The target was a Toprim domain-containing protein.

Target sequence: MTRDSFHGIGRGSSNAEERWHQAAQALAGARLRNRKANAVVLVEGRRDREALEGLGFSGPIEVLNRGWPVDDVLVFLVETYGRRSQVDRGPSVIVLMDWDRTGGRLQANIRRNLESLDVGFDEQLRSVLMRCLKPETRVVEGLSGLVDVLGPLVDMYDD

Starting minibinder: SVEAYIETAEQLEKANRLFPKYLADLEAERARVAAALAAAGGEDREDTQERLEDVKEDIEILHSNHRRFVEVLIEQLEKLLAEILA

In silico complex, binder last:
Amino acid sequence: MTRDSFHGIGRGSSNAEERWHQAAQALAGARLRNRKANAVVLVEGRRDREALEGLGFSGPIEVLNRGWPVDDVLVFLVETYGRRSQVDRGPSVIVLMDWDRTGGRLQANIRRNLESLDVGFDEQLRSVLMRCLKPETRVVEGLSGLVDVLGPLVDMYDD
Amino acid sequence: SVEAYIETAEQLEKANRLFPKYLADLEAERARVAAALAAAGGEDREDTQERLEDVKEDIEILHSNHRRFVEVLIEQLEKLLAEILA
Repeated sequence: MTRDSFHGIGRGSSNAEERWHQAAQALAGARLRNRKANAVVLVEGRRDREALEGLGFSGPIEVLNRGWPVDDVLVFLVETYGRRSQVDRGPSVIVLMDWDRTGGRLQANIRRNLESLDVGFDEQLRSVLMRCLKPETRVVEGLSGLVDVLGPLVDMYDD
Repeated sequence: SVEAYIETAEQLEKANRLFPKYLADLEAERARVAAALAAAGGEDREDTQERLEDVKEDIEILHSNHRRFVEVLIEQLEKLLAEILA
């Protein structure tokens, strides 16, 4: 696919194809850091991790729901992955809670706690997915149902 | 090392500086939701009560997390000091 077909969408227009390309670009960027920079993705549960693995996230993915208090999960993240990536000095944690009401509360709680622990974290992936994919899913595990479309798009923006 | 000790001490200071800020933010949210509950009627009352319990829980979590983070950072400082003095 050429970049021209990619950018052929009318200016000022918002449509499903444009939204999916933006989501794929964000996923590709996060996936690269996950694979190459040891940037851990923190998700709510096992099915969310499986959805990301299906999109080719082969680096570290940690689940919040593991039978531990949240504070212990976050301390574990700091001890295991550091406060900054040792590879690229960027955020060590990509925080990706669901974008429903419960997920938004969890995201805000984790943001406050990671700031208090002086951890570099990225919320940009979640922000883009929420803006671009809300009509299709409000949860990370819902990406599993979109893999046939998103997977090839993510790969297109990948090296 | 002395550098690591200083860095960890700065991390503890940051945690202690941010905690009262975040607590004040959540207490303000609690007050807003409590006022909304006092004004709520009919079908909105149950939802607003749930929101109030959520904010109360978030405050409890903030306290628990801060206690844990301070504990971890102090433990790290003690370890680093022992290494410097060895």

All structures, and all calls on whether binding rose, fell or held steady, were computed rather than measured.

The first mutant was Y22E, and its predicted effect on binding was strongly unfavorable. In the starting design, Tyr22 on the binder's first helix lay against the target's Arg112 and Glu115 and hydrogen-bonded to Glu115. The glutamate version could not be placed reliably on the target, so there were no new contacts to read. Plausibly, the swap both removed a packing surface and put a negative charge beside an acidic target residue. The starting design remained the baseline.

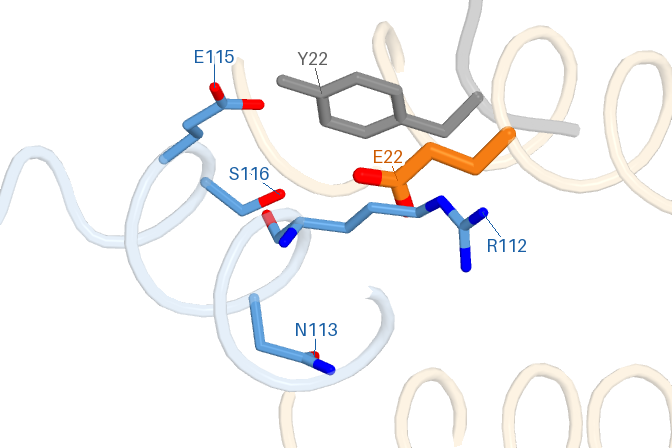
Y22E on the binder, with the old side chain in gray, the new one in orange, and target residues Arg112, Asn113, Glu115 and Ser116 in blue. Here and below, any dashes link polar atoms that lie close in one sampled model; the text counts only contacts that most of the models share.

For the binder carrying L18K, predicted association was heavily disfavored relative to the baseline. Binder Leu18, a turn away from Tyr22, had rested against the target's Glu115. A lysine next to a glutamate might look like an easy salt bridge, but this mutant gave no trustworthy model of the complex. The leucine's nonpolar packing may have been worth more than a flexible charge, and it stayed.

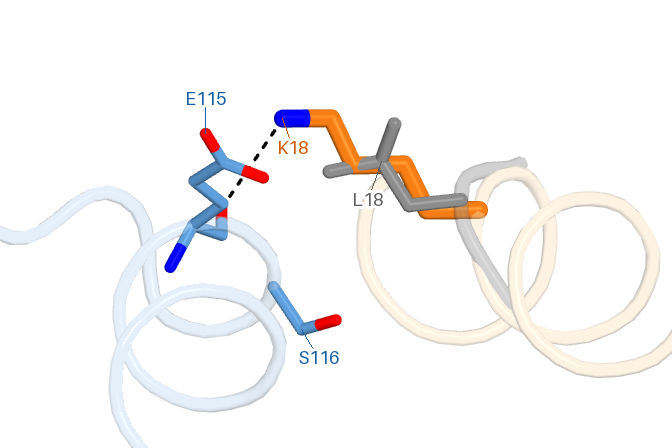
The binder's L18K swap beside target residues Glu115 and Ser116.

Against the same baseline, Y22D lowered predicted affinity. The binder's new Asp22 still touched the target's Arg112, but the tyrosine's packing and hydrogen bond with target Glu115 gave way to a close approach between negative charges. Repulsion there would fit the results for both acidic replacements. The swap was dropped.

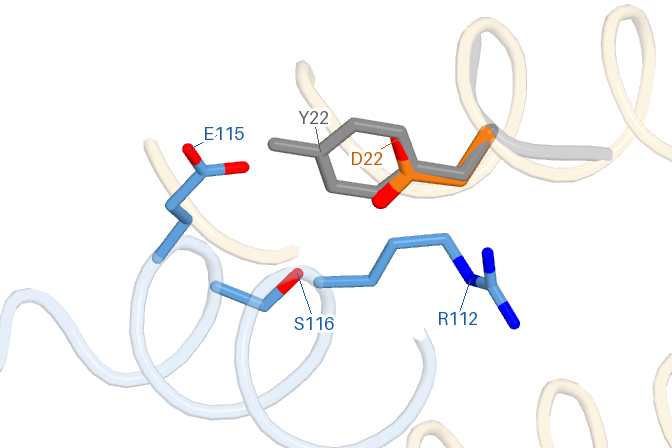
Y22D on the binder, shown with Arg112, Glu115 and Ser116 of the target.

Next came D58S, whose computed effect on binding was very unfavorable. Asp58, on the binder's second helix, had packed and formed a salt bridge with the target's Arg105 while hydrogen-bonding to its Asn109. With serine, no dependable binding arrangement emerged. Serine can hydrogen-bond, but it is shorter and uncharged, so it probably could not stand in for the carboxylate. Asp58 was retained.

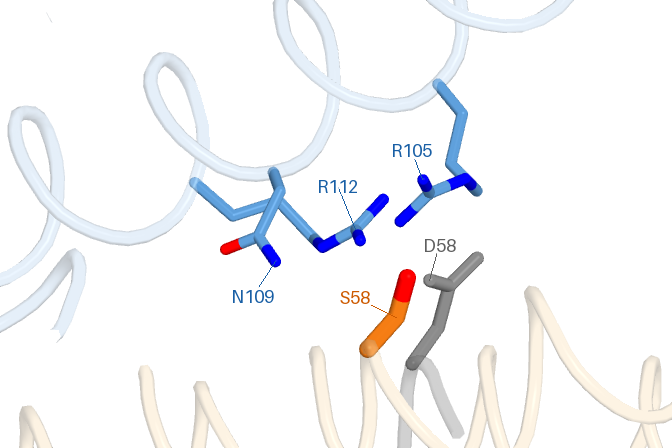
Binder swap D58S with the target's Arg105, Asn109 and Arg112.

With F69V, modelled association was strongly favored over the baseline. Phe69, on the binder's second helix, had reached across the target's Asp71, Val75, Asn113 and Leu117, and of these the valine kept only Leu117. Elsewhere, binder Glu7 gained a salt bridge to target Arg83, while the hydrogen bonds from binder Gln11 to Arg83 and from binder Asn65 to target Asn113 disappeared.

Those contacts alone did not account for so large a gain. One possibility is that the ring was too bulky for the spot, and a smaller hydrophobic group let the helices settle more comfortably. The F69V mutant became the baseline.

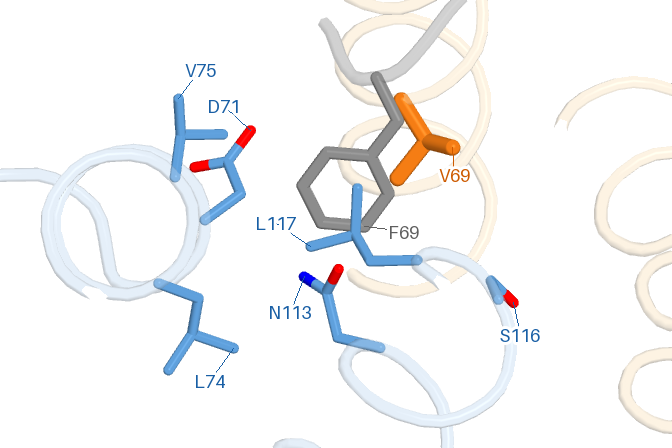
F69V on the binder, among target residues Asp71, Leu74, Val75, Asn113, Ser116 and Leu117.

Added to that baseline, N65G raised predicted affinity. Binder Asn65, a turn from Val69, had sat against the target's Asp71 and Asn113, which the glycine only grazed. Around it, binder Ile61 came into contact with target Asn109, and binder Asp58 recovered its hydrogen bond to that residue. On the first helix, Gln11 took over from Lys14 in packing against target Asp118, and Glu7 lost its salt bridge to target Arg83.

Glycine usually costs a helix some stability, so the gain suggested that clearing space here helped the neighbors fit. N65G was carried forward with F69V.

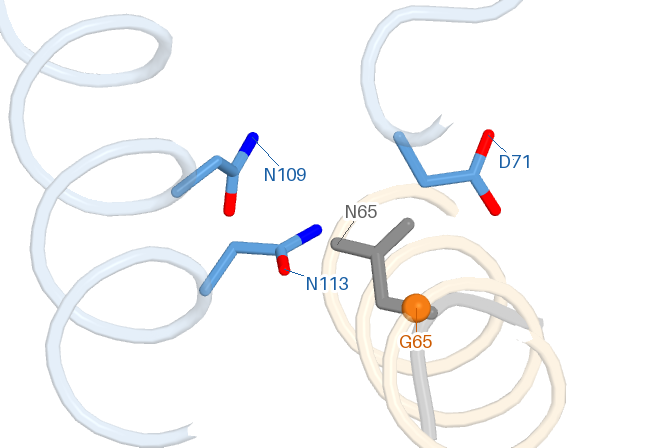
The binder's N65G swap near Asp71, Asn109 and Asn113 of the target.

The Y22F mutant came out as unfavorable for binding in the calculation. In this baseline, binder Tyr22 leaned on target Arg112 without showing its earlier hydrogen bond to Glu115. Phenylalanine touched both target residues, but binder Ala15 lost its contact with target Ser116. A broken hydrogen bond was therefore not a clear explanation, although the hydroxyl may have suited these charged surroundings or helped position the helix. Tyrosine was kept.

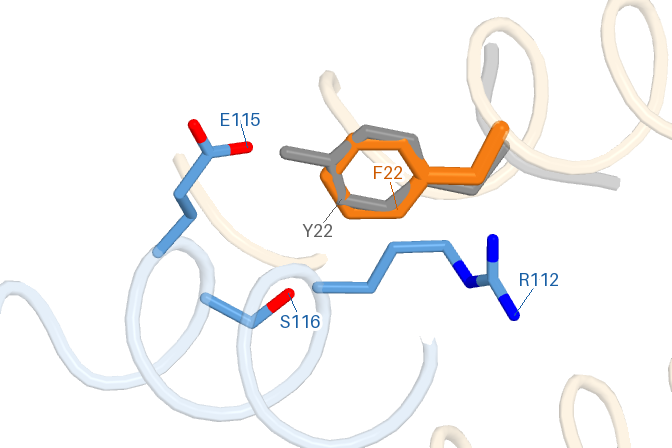
Y22F on the binder, alongside target residues Arg112, Glu115 and Ser116.

When Y22D was tried again, now on top of F69V+N65G, predicted association was heavily disfavored relative to the baseline. As before, the aspartate kept contact with target Arg112 but brought its charge close to target Glu115. The packing between binder Ala15 and target Ser116 was also lost, and the swap was discarded. Taken together, the variants suggested that position 22 preferred the whole tyrosine, an uncharged ring with a polar tip.

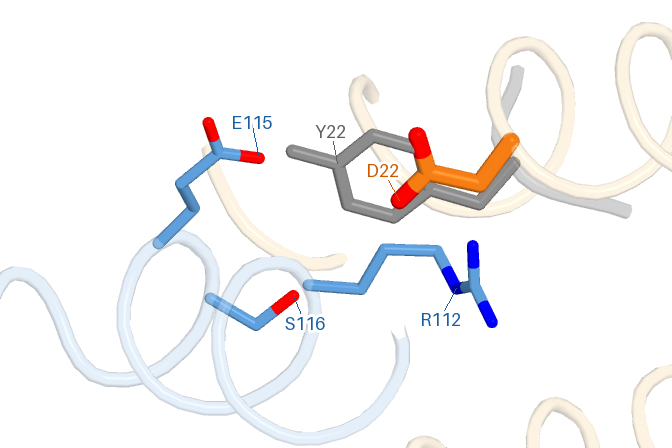
Binder swap Y22D, drawn with the target's Arg112, Glu115 and Ser116.

Compared with the baseline, A15E+R51N sharply lowered expected affinity. Ala15, on the binder's first helix, had been tucked against target Ser116, and Arg51, on the second, had touched target Arg101 despite their shared positive charge. The double mutant yielded no convincing complex. Glutamate may have been too large for the alanine's spot, but since the swaps came together, the loss could not be assigned to either. Neither was kept.

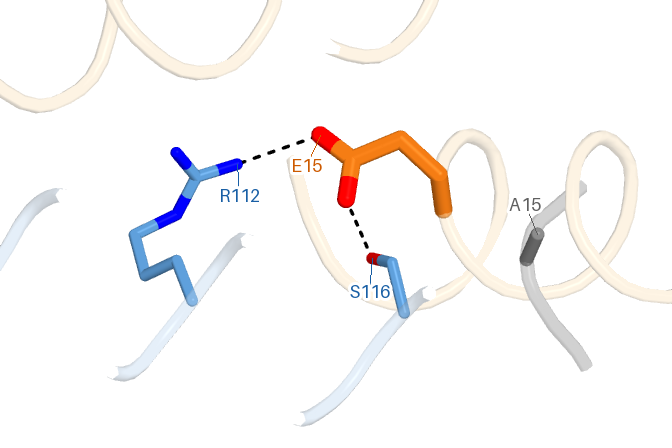
The binder's A15E swap with target residues Arg112 and Ser116.

A15L followed, with a strongly unfavorable predicted effect on binding. Although larger than alanine, leucine made only glancing contact with target Ser116. Binder Lys14 picked up a hydrogen bond to the backbone of target Glu115, but on the second helix, Ser64 lost its hydrogen bond to target Asp71 and Val69 came away from Ser116. A likely reading is that position 15 had little room, so extra bulk disturbed the seating of both helices. That would also fit the mutant containing A15E. Alanine stayed.

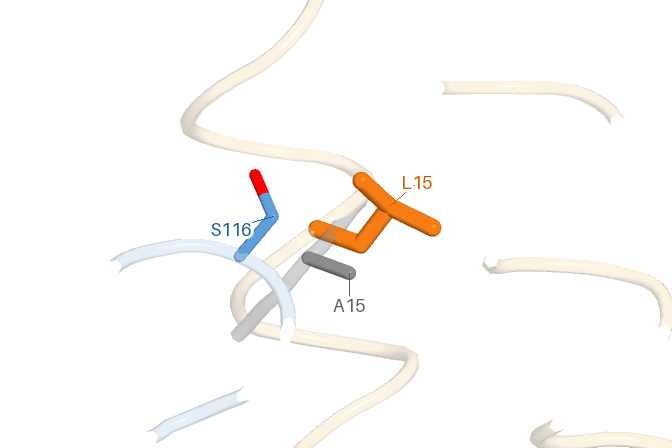
A15L on the binder, next to the target's Ser116.

For the D58F mutant, computed association was far less favored than for the baseline. Binder Asp58 had supplied a salt bridge to target Arg105 and a hydrogen bond to target Asn109, and a phenylalanine side chain could provide neither. The binder was modelled in a different arrangement, with Phe58 against the target's Asp148 and Val149. Those contacts belonged to a displaced binder and did not add to the original interface, and the baseline was unchanged.

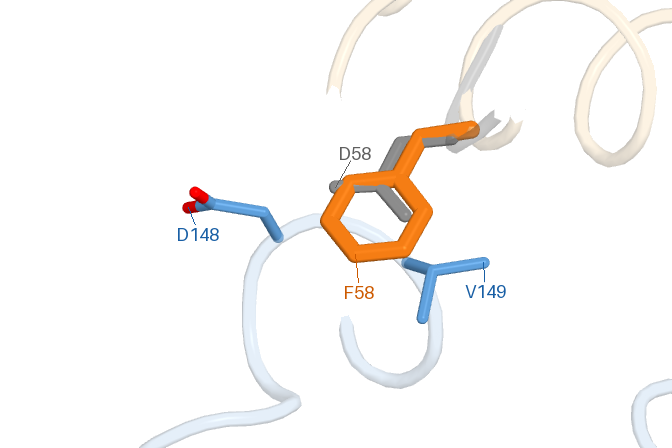
D58F, with the old binder overlaid on the new pose and target residues Asp148 and Val149 drawn.

From the same baseline, D58Q greatly reduced predicted affinity. Glutamine kept the ability to hydrogen-bond, but it was longer than aspartate and lacked the charge that had paired with target Arg105. As with serine, the binder could not be positioned with any certainty. Polarity alone was apparently not enough at position 58, and the swap was set aside.

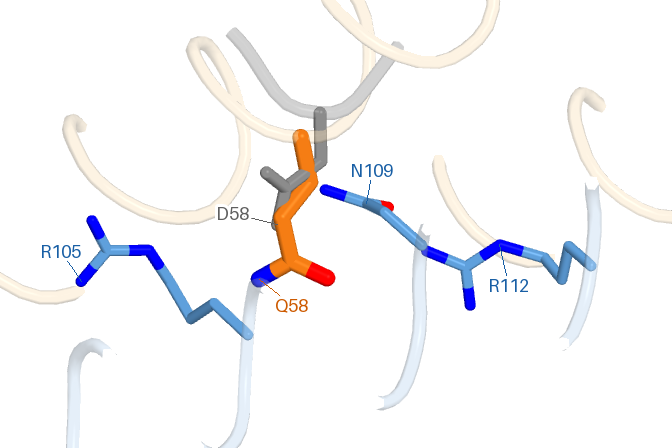
Binder swap D58Q beside Arg105, Asn109 and Arg112 of the target.

The mutant Q11R+V72Y had a favorable predicted effect on binding. On the binder's first helix, Gln11 had touched target Asp118. Arg11 kept that contact, hydrogen-bonded to the backbone of target Leu117 and lay against target Arg83, although this brought like charges together. On the second helix, Val72 had reached only target Val75, whereas Tyr72 also covered Glu79 and Leu117 and hydrogen-bonded to Glu79. In addition, binder Glu7 regained its salt bridge to Arg83, and binder Arg68 settled against Val75.

Both longer side chains seemed to find useful partners at this end of the interface, but neither was tested alone, so the credit belonged to the pair. Both joined F69V and N65G in the baseline.

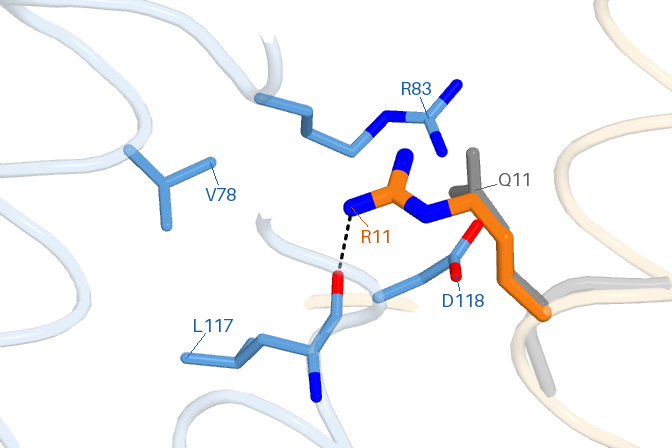
Q11R on the binder, shown with target residues Val78, Arg83, Leu117 and Asp118.

For the binder carrying D58E, modelled association was disfavored relative to this new baseline. Glu58 still touched target Arg105, but its salt bridge went to target Arg112, and the hydrogen bond to target Asn109 was gone. Binder Arg51 also moved away from target Arg101. Since the charge was preserved, the result suggested that reach mattered too, with the shorter aspartate better placed to engage Arg105 and Asn109 together. Asp58 remained.

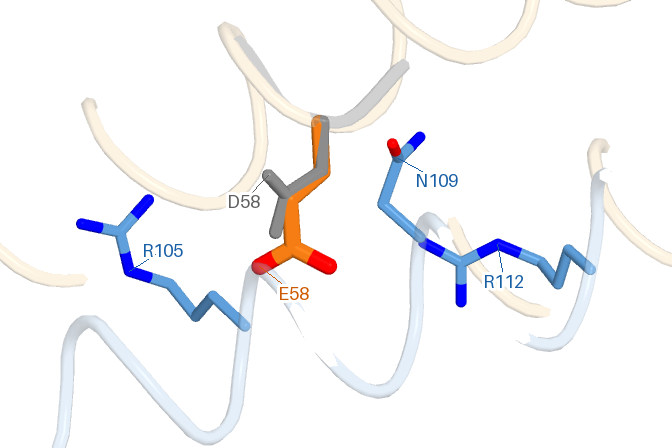
The binder's D58E swap among target residues Arg105, Asn109 and Arg112.

R51L kept predicted affinity at about the baseline level. Binder Arg51 had packed against target Arg101, positive charge beside positive charge, and leucine preserved the packing without the charge. Removing an apparent repulsion brought no clear benefit, perhaps because nearby acidic binder residues already offset it. The swap was not adopted.

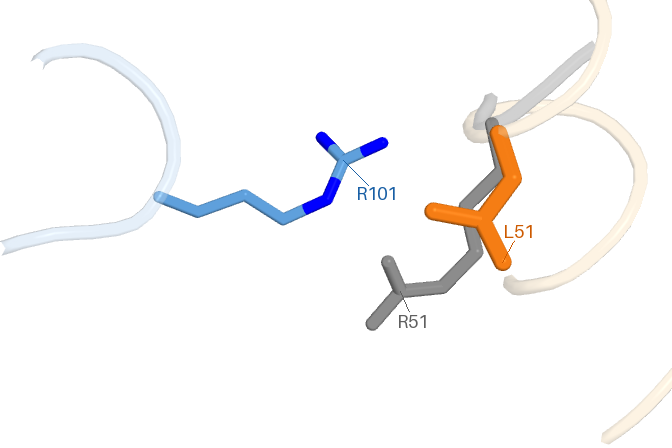
R51L on the binder, with Arg101 of the target.

The best design overall carried Q11R+N65G+F69V+V72Y. It was predicted to bind far better than the starting design, and its interface was modelled with confidence.

Final sequence: SVEAYIETAERLEKANRLFPKYLADLEAERARVAAALAAAGGEDREDTQERLEDVKEDIEILHSGHRRVVEYLIEQLEKLLAEILA

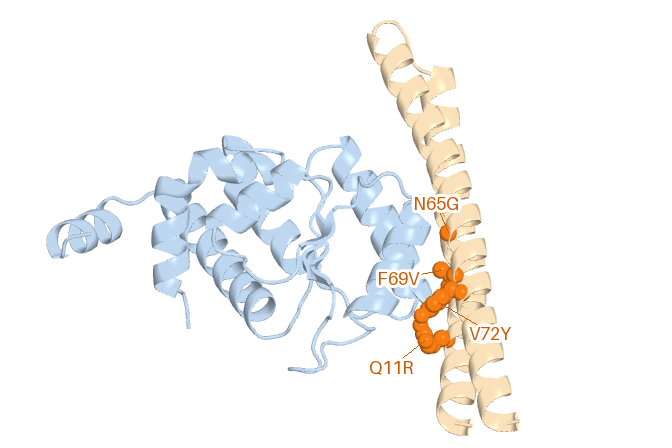
The whole final complex, with the target in pale blue, the binder in pale orange, and the side chains that differ from the start as orange spheres.

Overall, the predictions favored a binder that met the target's Arg101 and Arg105 with an acidic stretch of the second helix, made up of Glu50, Asp54, Glu57 and Asp58. Only position 58 was varied among these, and it called for aspartate specifically, which also reached target Asn109. On the first helix, the models preferred a small Ala15 against target Ser116, a nonpolar Leu18 against Glu115, and Tyr22 across Arg112 and Glu115.

Farther along the second helix, they favored less bulk, with glycine at 65 opposite target Asp71 and Asn113, and valine at 69 against target Ser116 and Leu117. Longer side chains were favored as a pair at binder positions 11 and 72, where arginine reached the target's Leu117 backbone and Asp118, and tyrosine its Val75 and Glu79. The things to avoid, going by the predictions, were extra bulk at 15, lysine at 18, an acid or a missing hydroxyl at 22, a change of charge or length at 58, and a large ring at 69.